A methionine on a helix gives this site its most distinctive side chain: long, flexible and nonpolar, with an aspartate as its next neighbor. Nearby strands and loops complete the surface. The target is an AraC family transcriptional regulator from Eubacteriales, possibly a single domain of it, and the binder is a nanobody.

Target sequence: MEIVDVKRENCPAARLIGKSYAQGPDWGQWWSNGWFGKLEALRSLEFNGDAYIGAVHIVDGAPEYWIGRLFPAGTRAPEGFGYVDIEPQEYAVCYLRDREGSDGFYTMDTHNMCLNELSLRGYKRREDSWCLERYNCPRFTTPDENGDIILDYAIAIEK

Starting nanobody: EVQLVESGGGLVQPGGSLTLSCAASGFTFEIFQMAWYRQAPGKKRELVAGVDHGGSTLYMDSVKGRFTISRDNAKNSVYLQMNSLRAEDTAVYYCAAAETGTSIWAYSYWGQGTLVTVSS

Predicted structure:
């Protein structure tokens, strides 16, 4: 795994629509229940693009994990979905390259490397605020000629 | 069958130390990430510390410098060394595990918990 780019990206006020998980996400449920299709019918934010979002923030010292997509503030969640509203937020987005199917995207070492990269650039992470795994199409879903994909790892930063 | 069994909880005075252990079975331990969570009465469960398959760690800010997570792949065990304990560290402590290749925040397997009470 290597960090191939870091960009500062603004996300306007957003509504994350999806499902929350206290004990661990179940991405398989999303495929078997057709939940992706229900959210794709709604117009997402430009920051979201064609991506699905794995997101975490700290609530009262505990992680709350979400699977969903980012929509404009006030978007009505379809029946069966929850939401959480997110204030306007700047992210440092680390673009992570590794082989398709690699575990290297999801290690604490990778997370710490991203935090170190932010520090070297003078970015200050917002504690207890959002980290996003932005599963973009096609850079995550279609391997390049070397079999590599890119995961967008977005870390909320202070202005 | 995956099993996580915590031990080492007990009553300790403020400023004291305690070591928690978690014995794991039923999976390939060396490719799993491990964490300690805690739950105080009336509160949500919270992450305390984590260690991935490569030995990299992370800590909640309130425990940095006081707590140390470690793993022993030969013994299929993860440990939490807790020093300089405070009354607010009183909680049930849970061992958690997930296969690498998901989120560092997401855990699929949980132990029954071990109670730590910090009181004079």
């Amino acid at each position: 795994m290597e960090i191939v780019d870091v960009k500062r990206e603004n996300c306007p006020a957003a509504r994350l629509i999806g499902k929350s998980y206290a004990q661990g996400p179940d991405w398989g449920q999303w495929w078997s229940n057709g939940w992706f299709g229900k959210l794709e019918a709604l117009r997402s934010l430009e920051f979201n693009g064609d991506a699905y979002i794995g997101a975490v923030h700290i609530v009262d010292g505990a992680p709350e994990y979400w699977i969903g997509r980012l929509f404009p503030a006030g978007t009505r969640a379809p029946e069966g979905f929850g939401y959480v509203d997110i204030e306007p937020q700047e992210y440092a987005v680390c673009y992570l390259r590794d082989r398709e199917g690699s575990d290297g995207f999801y290690t604490m070492d990778t997370h710490n490397m991203c935090l170190n990269e932010l520090s070297l650039r003078g970015y200050k992470r917002r504690e207890d605020s959002w980290c996003l795994e932005r599963y973009n199409c096609p850079r995550f879903t279609t391997p390049d000629e070397n079999g590599d994909i890119i995961l967008d790892y977005a870390i909320a930063i202070e202005k | 069958e995956v099993q996580l069994v915590e031990s080492g909880g007990g009553l300790v005075q403020p400023g004291g130390s305690l070591t928690l252990s978690c014995a794991a079975s039923g999976f390939t331990f060396e490719i799993f990430q491990m964490a300690w969570y805690r739950q105080a009465p009336g509160k949500k469960r919270e992450l305390v510390a984590g260690v991935d398959h490569g030995g990299s760690t992370l800590y909640m800010d309130s425990v940095k410098g006081r707590f140390t997570i470690s793993r022993d792949n030969a013994k299929n065990s993860v440990y939490l060394q807790m020093n300089s304990l405070r009354a607010e560290d009183t909680a049930v402590y849970y061992c958690a595990a997930a296969e690498t290749g998901t989120s560092i925040w997401a855990y699929s397997y949980w132990g029954q918990g071990t109670l730590v009470t910090v009181s004079s």

All structures and binding outcomes described here come from computational prediction, and none has been measured. Residues are numbered sequentially along each chain, without an antibody numbering scheme. Each variant is made from, and compared with, the best design so far, called the working design. At first this is the starting nanobody, which cannot be placed on the target with confidence.

Under the replacement of L to G at position 58, in the binder's CDR2 loop, predicted binding is worse. Glycine removes a nonpolar side chain and loosens the backbone. Either effect could matter, but neither design has a reliable pose to show which.

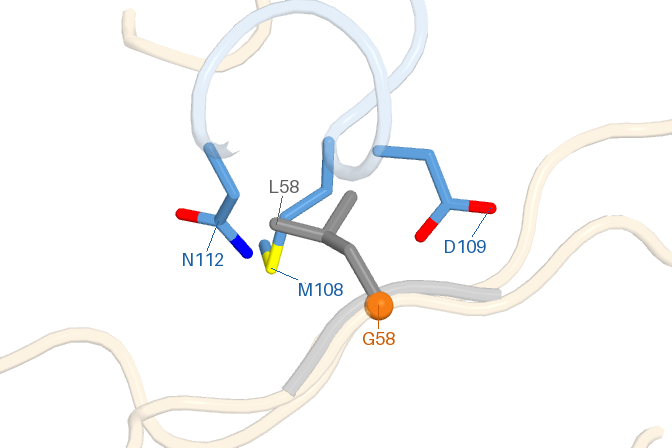
L to G at position 58 near target M108, D109 and N112, with the old binder laid onto the new pose and the old side chain gray, the new orange and target residues blue. The close-ups each come from a single predicted structure, whose polar contacts are dashed; the description keeps to bonds found in a majority of the models.

The next variant pairs I to D at position 104 with Y to R at position 107, and as modeled it appears to impair binding. Two uncharged CDR3 residues capable of packing become charged. With no dependable pose before or after, their shares of the loss are unknown.

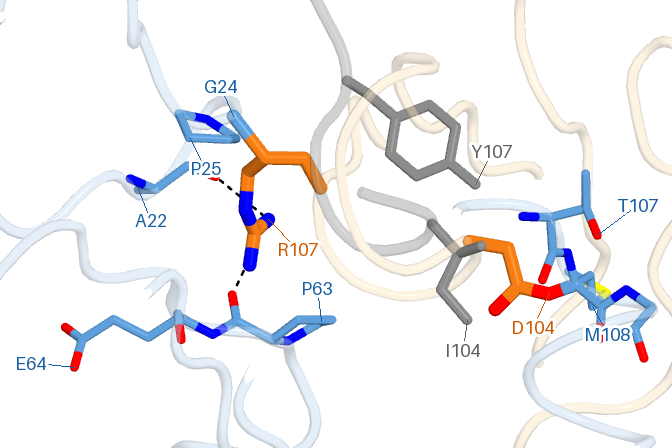
I to D at position 104 and Y to R at position 107, with target residues including G24, P25, P63 and M108.

Evaluated with S to V at position 56 and G to Q at position 101, the nanobody is predicted to bind more weakly than the working design. Both replacements add bulk, in CDR2 and CDR3 respectively, but placement is too uncertain to identify a clash.

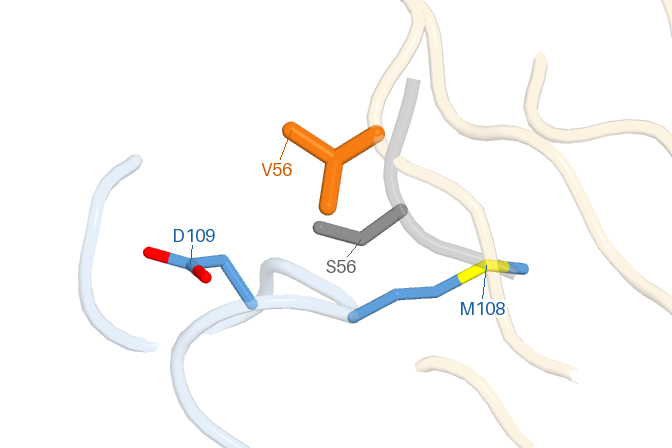
S to V at position 56, beside target M108 and D109.

With G to A at position 50, predicted binding holds steady. This CDR2 alanine rests against target M108, the helix methionine, whereas the glycine design has no trustworthy pose. One methyl group may add too little packing to matter, and the replacement is not kept.

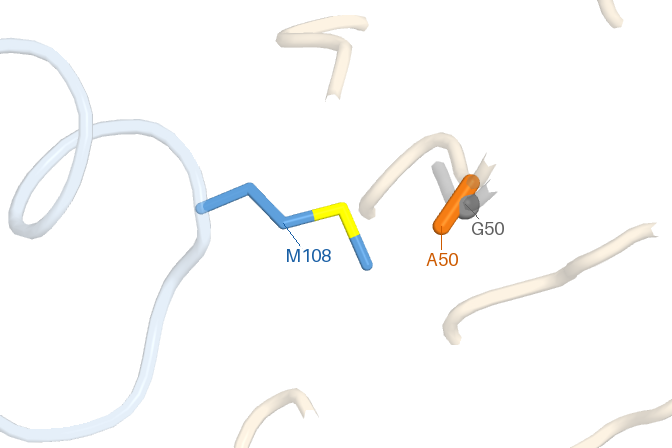
G to A at position 50, beside target M108.

For S to R at position 56 together with W to Y at position 105, the computed call is worse. CDR2 gains a long, positive side chain while CDR3 receives a smaller aromatic ring. Neither design docks convincingly, so contacts offer no explanation.

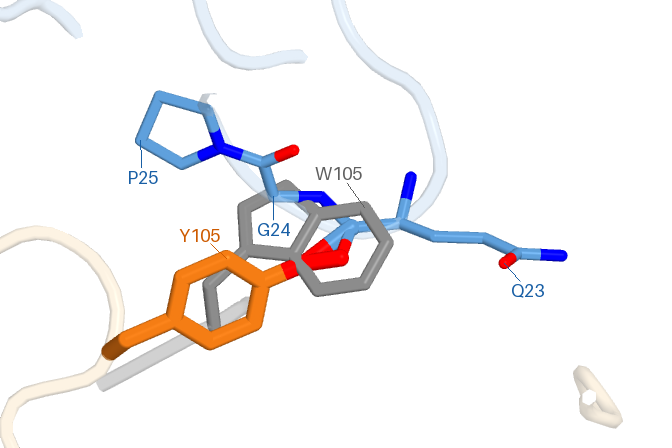
W to Y at position 105 near target Q23, G24 and P25, with the old binder laid onto the new pose.

Under T to I at position 100, binding is expected to be worse. Isoleucine preserves the branching of this CDR3 threonine but is larger and lacks its hydroxyl. The pose remains unresolved, and so does the cause.

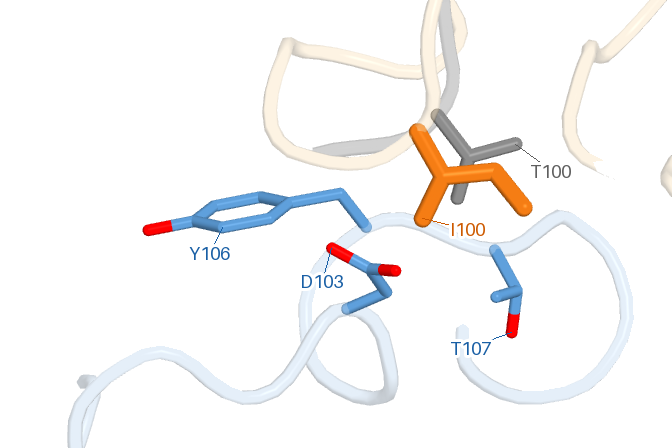
T to I at position 100, with target D103, Y106 and T107.

What is modeled next is L to N at position 58, and it appears to impair binding. Again there are no reliable contacts to compare. Since both glycine and the similarly sized but polar asparagine fall short of leucine, nonpolar character probably matters here.

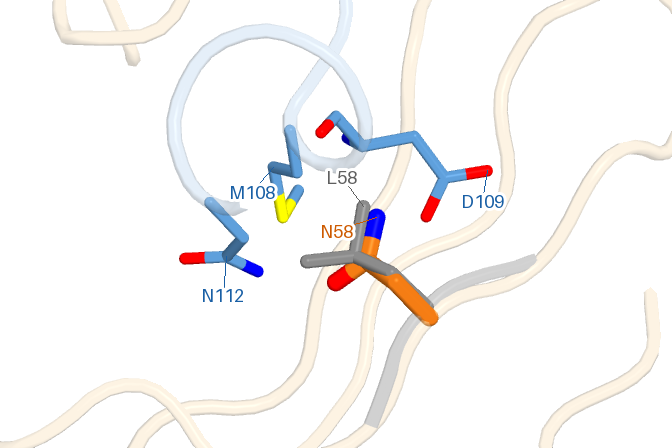
L to N at position 58 near target M108, D109 and N112, with the old binder laid onto the new pose.

Evaluated with S to D at position 108, in CDR3, the nanobody is predicted to bind more strongly than the working design. The complex now has an interpretable pose, yet binder D108 makes no consistent contact with the target, so direct contacts do not explain the gain. An effect on loop shape is one possibility. This variant becomes the working design.

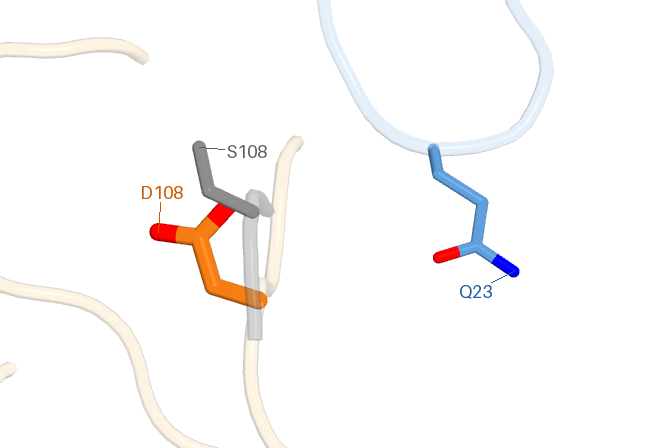
S to D at position 108, near target Q23.

With E to D at position 30 and L to Y at position 58, predicted binding weakens sharply. In the working design, E30 in CDR1 has no lasting target contact, while L58 lies against target M108. The variant loses its defined pose. Tyrosine may be too bulky for the leucine's place, although the CDR1 replacement could also contribute.

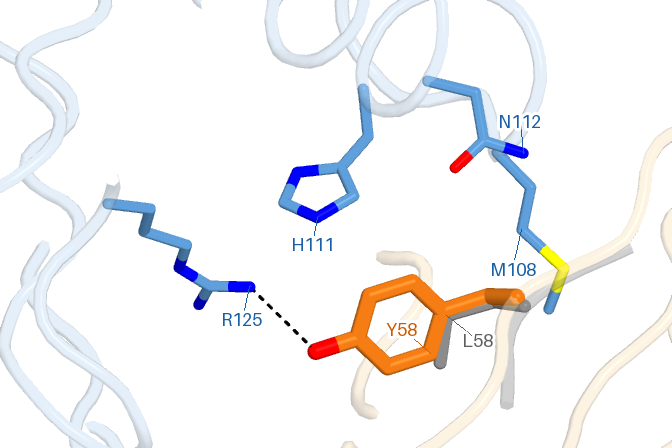
L to Y at position 58, with target M108, H111, N112 and R125.

For W to Y at position 105 together with A to M at position 106, the computed call is no difference. Binder W105 packs against target V56 and P63; the tyrosine retains V56, meets H111 and hydrogen bonds to H111 and R125. Binder A106 touches target G24, whereas the methionine reaches A22, Q23, P63 and Y65. Binder D108 also gains a hydrogen bond to the backbone of target G24. New contacts thus need not bring a net benefit, and neither replacement is kept.

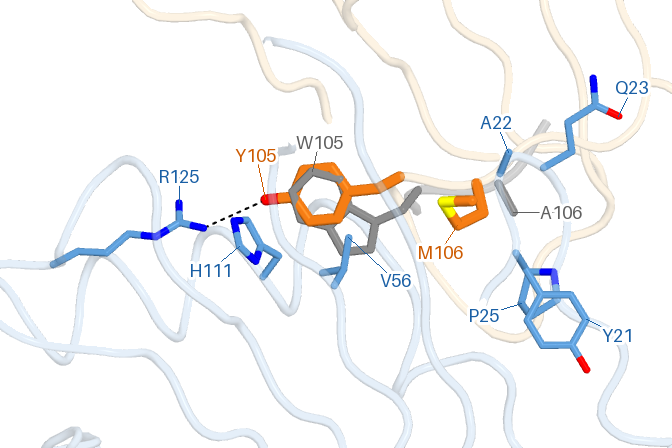
W to Y at position 105 and A to M at position 106, with target residues including A22, Q23, V56, H111 and R125.

Under D to R at position 52, predicted binding is far worse. This CDR2 aspartate packs against target M108 and hydrogen bonds to the backbone of M108 and D109. A carboxylate suits the exposed amide groups at the start of a helix. Arginine, longer and positive, cannot accept such bonds, which may be why no credible pose remains.

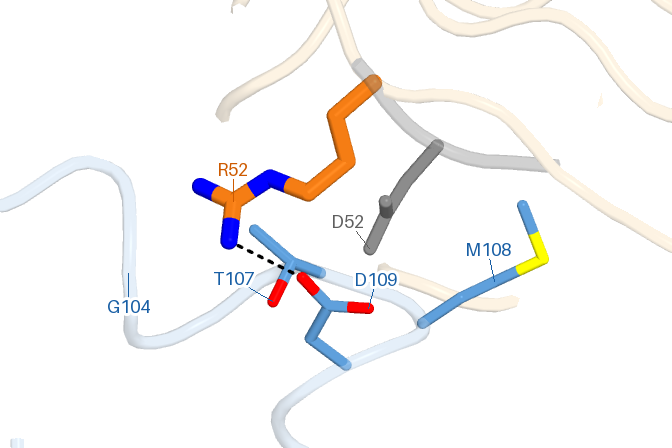
D to R at position 52, with target G104, T107, M108 and D109.

The modeled replacement in this case is T to L at position 102, and it appears to impair binding. The CDR3 threonine only grazes target Y106, yet with leucine the placement becomes uncertain. So slight a contact does not account for the loss.

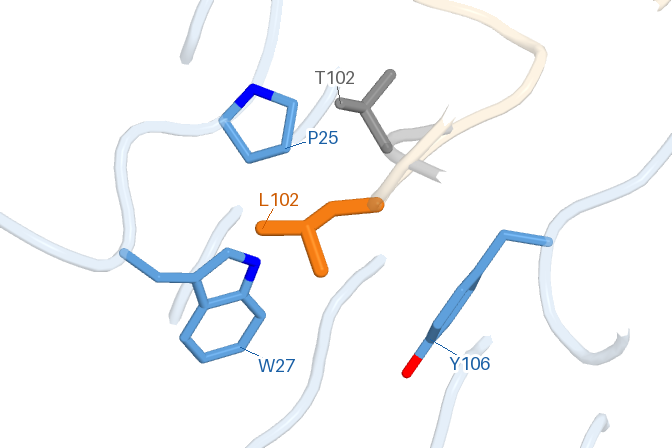
T to L at position 102, with target P25, W27 and Y106.

Evaluated with A to L at position 106, the nanobody is predicted to bind far more strongly than the working design. Where alanine reaches only target G24, leucine lies along Y21, A22, Q23, G24 and P25 and meets Y65. It plausibly fills space that alanine leaves empty. The earlier methionine brings no such gain, but differs in shape and comes with a second replacement. L106 joins D108 in the working design.

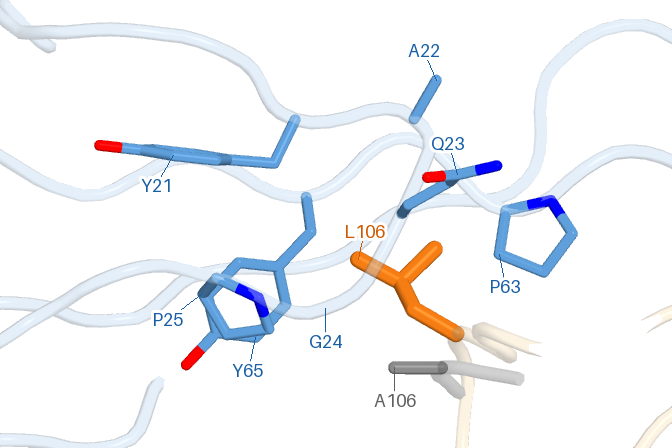
A to L at position 106, with target Y21 through P25, P63 and Y65.

With T to S at position 57 and Y to A at position 107, modeled binding weakens greatly. Beforehand, the backbone of binder T57 hydrogen bonds to target N112, and binder Y107 brushes target Q23 and M108; afterward the pose is unreliable. Serine could make the same backbone bond, so lost support for the binder's loops is a possible cause, though neither replacement is tested alone.

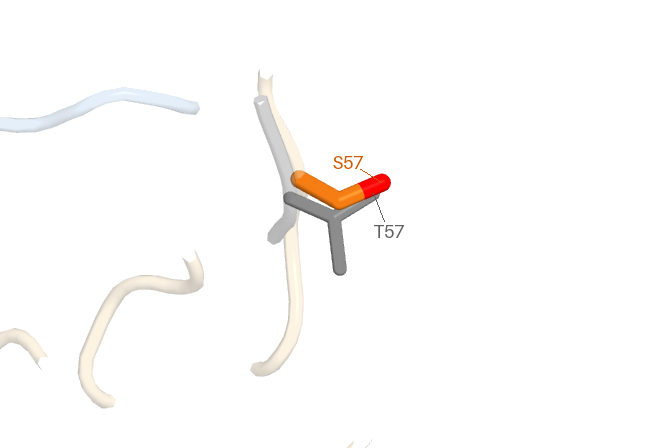
T to S at position 57, with no target residue close enough to draw.

For G to D at position 101, the computed call is worse. The glycine lightly touches target D103 and Y106, while the aspartate holds no steady contact. Binder K44 gains a salt bridge to target D60, but binder S56 loses its hydrogen bond to target D109, and binder T100 its packing against target D103. Repulsion from D103 or the loss of glycine's flexibility may shift the loop.

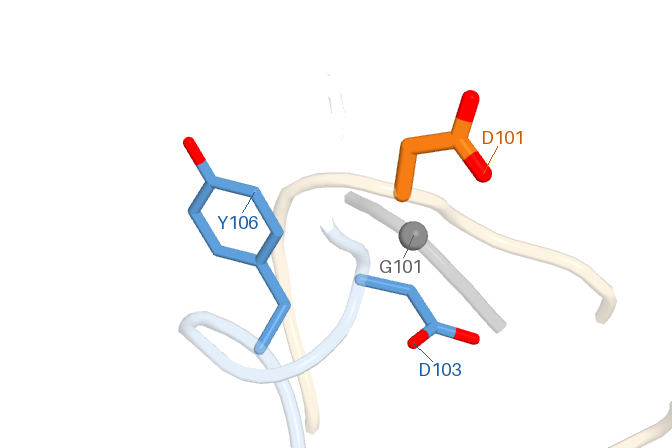
G to D at position 101, with target D103 and Y106.

Under G to M at position 50 combined with L to R at position 106, predicted binding is better. Binder M50 packs against target M108, which glycine scarcely reaches. Binder R106 gives up most of leucine's packing, keeping target G24 and adding a hydrogen bond to the backbone of P25. Elsewhere, binder L58 gains contact with target H111, binder W105 trades H111 for target Y65, and binder Y107 forms a hydrogen bond with target Q23, backbone to backbone. Both replacements are carried forward.

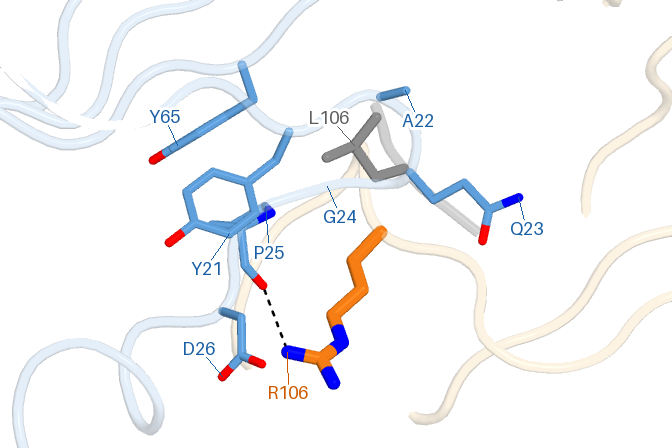
L to R at position 106, with target Y21 through D26 and Y65.

What is modeled now is the reversal, R to L at position 106, and it appears to leave binding unaffected. Leucine exchanges the hydrogen bond to target P25 for packing along Y21 through P25 and Y65. Binder W105 returns from target Y65 to H111, and binder Y107 loses its bond with target Q23. Meanwhile, binder K44 forms a salt bridge with target D60, and binder D108 bonds to the backbone of target G24. Because leucine and arginine fare alike alongside M50, the preceding gain most likely comes from that methionine. The working design keeps R106.

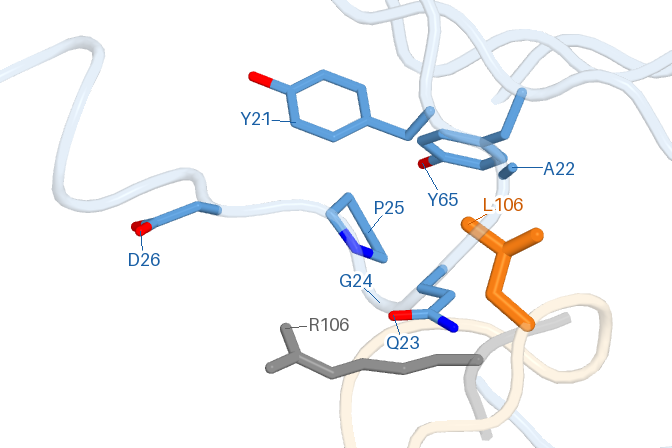
R to L at position 106, with target Y21 through D26 and Y65.

Evaluated with D to P at position 52, the nanobody is predicted to bind far more weakly than the working design. Proline removes the carboxylate that bonds to the backbone of target M108 and D109, and the binder can no longer be placed reliably. Proline may also distort CDR2, but the similar result with arginine points to the aspartate itself.

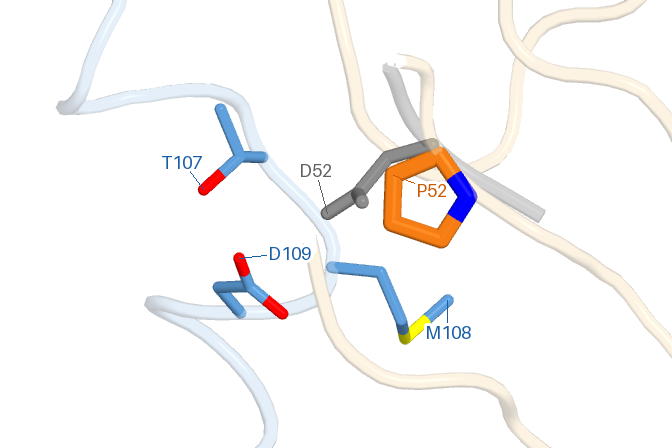
D to P at position 52, with target T107, M108 and D109.

The best design overall carries G to M at position 50, A to R at position 106 and S to D at position 108. It has a confidently modeled interface and is predicted to bind far better than the start.

Final nanobody: EVQLVESGGGLVQPGGSLTLSCAASGFTFEIFQMAWYRQAPGKKRELVAMVDHGGSTLYMDSVKGRFTISRDNAKNSVYLQMNSLRAEDTAVYYCAAAETGTSIWRYDYWGQGTLVTVSS

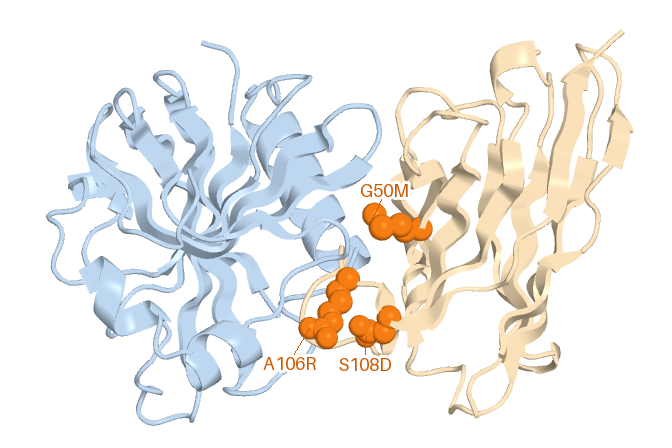
The whole final complex, with the target pale blue, the binder pale orange and the side chains that differ from the start as orange spheres.

The predictions favor a binder that surrounds target M108 with nonpolar side chains, here M50, L58 and I104, while an aspartate at position 52 bonds to the adjoining target backbone. Position 50 appears to benefit from methionine's reach, and position 58 prefers leucine to glycine or asparagine.

On the neighboring strands and loop, the models place an aromatic residue at binder position 105 against target V56. At binder position 106 they favor a side chain large enough to engage the target loop around G24 and P25, through either leucine's packing or arginine's hydrogen bond. Backbone hydrogen bonds from binder L47, T57 and Y107 to target G61, N112 and Q23, respectively, extend the interface. Aspartate is favored at binder position 108, although its role is unexplained.

The predictions argue most clearly against replacing binder D52. They also disfavor the larger side chains tried at binder positions 100 to 102, the paired charges at 104 and 107, and trimming 57 and 107 together. Even a residue that makes little contact with this target can be costly to change.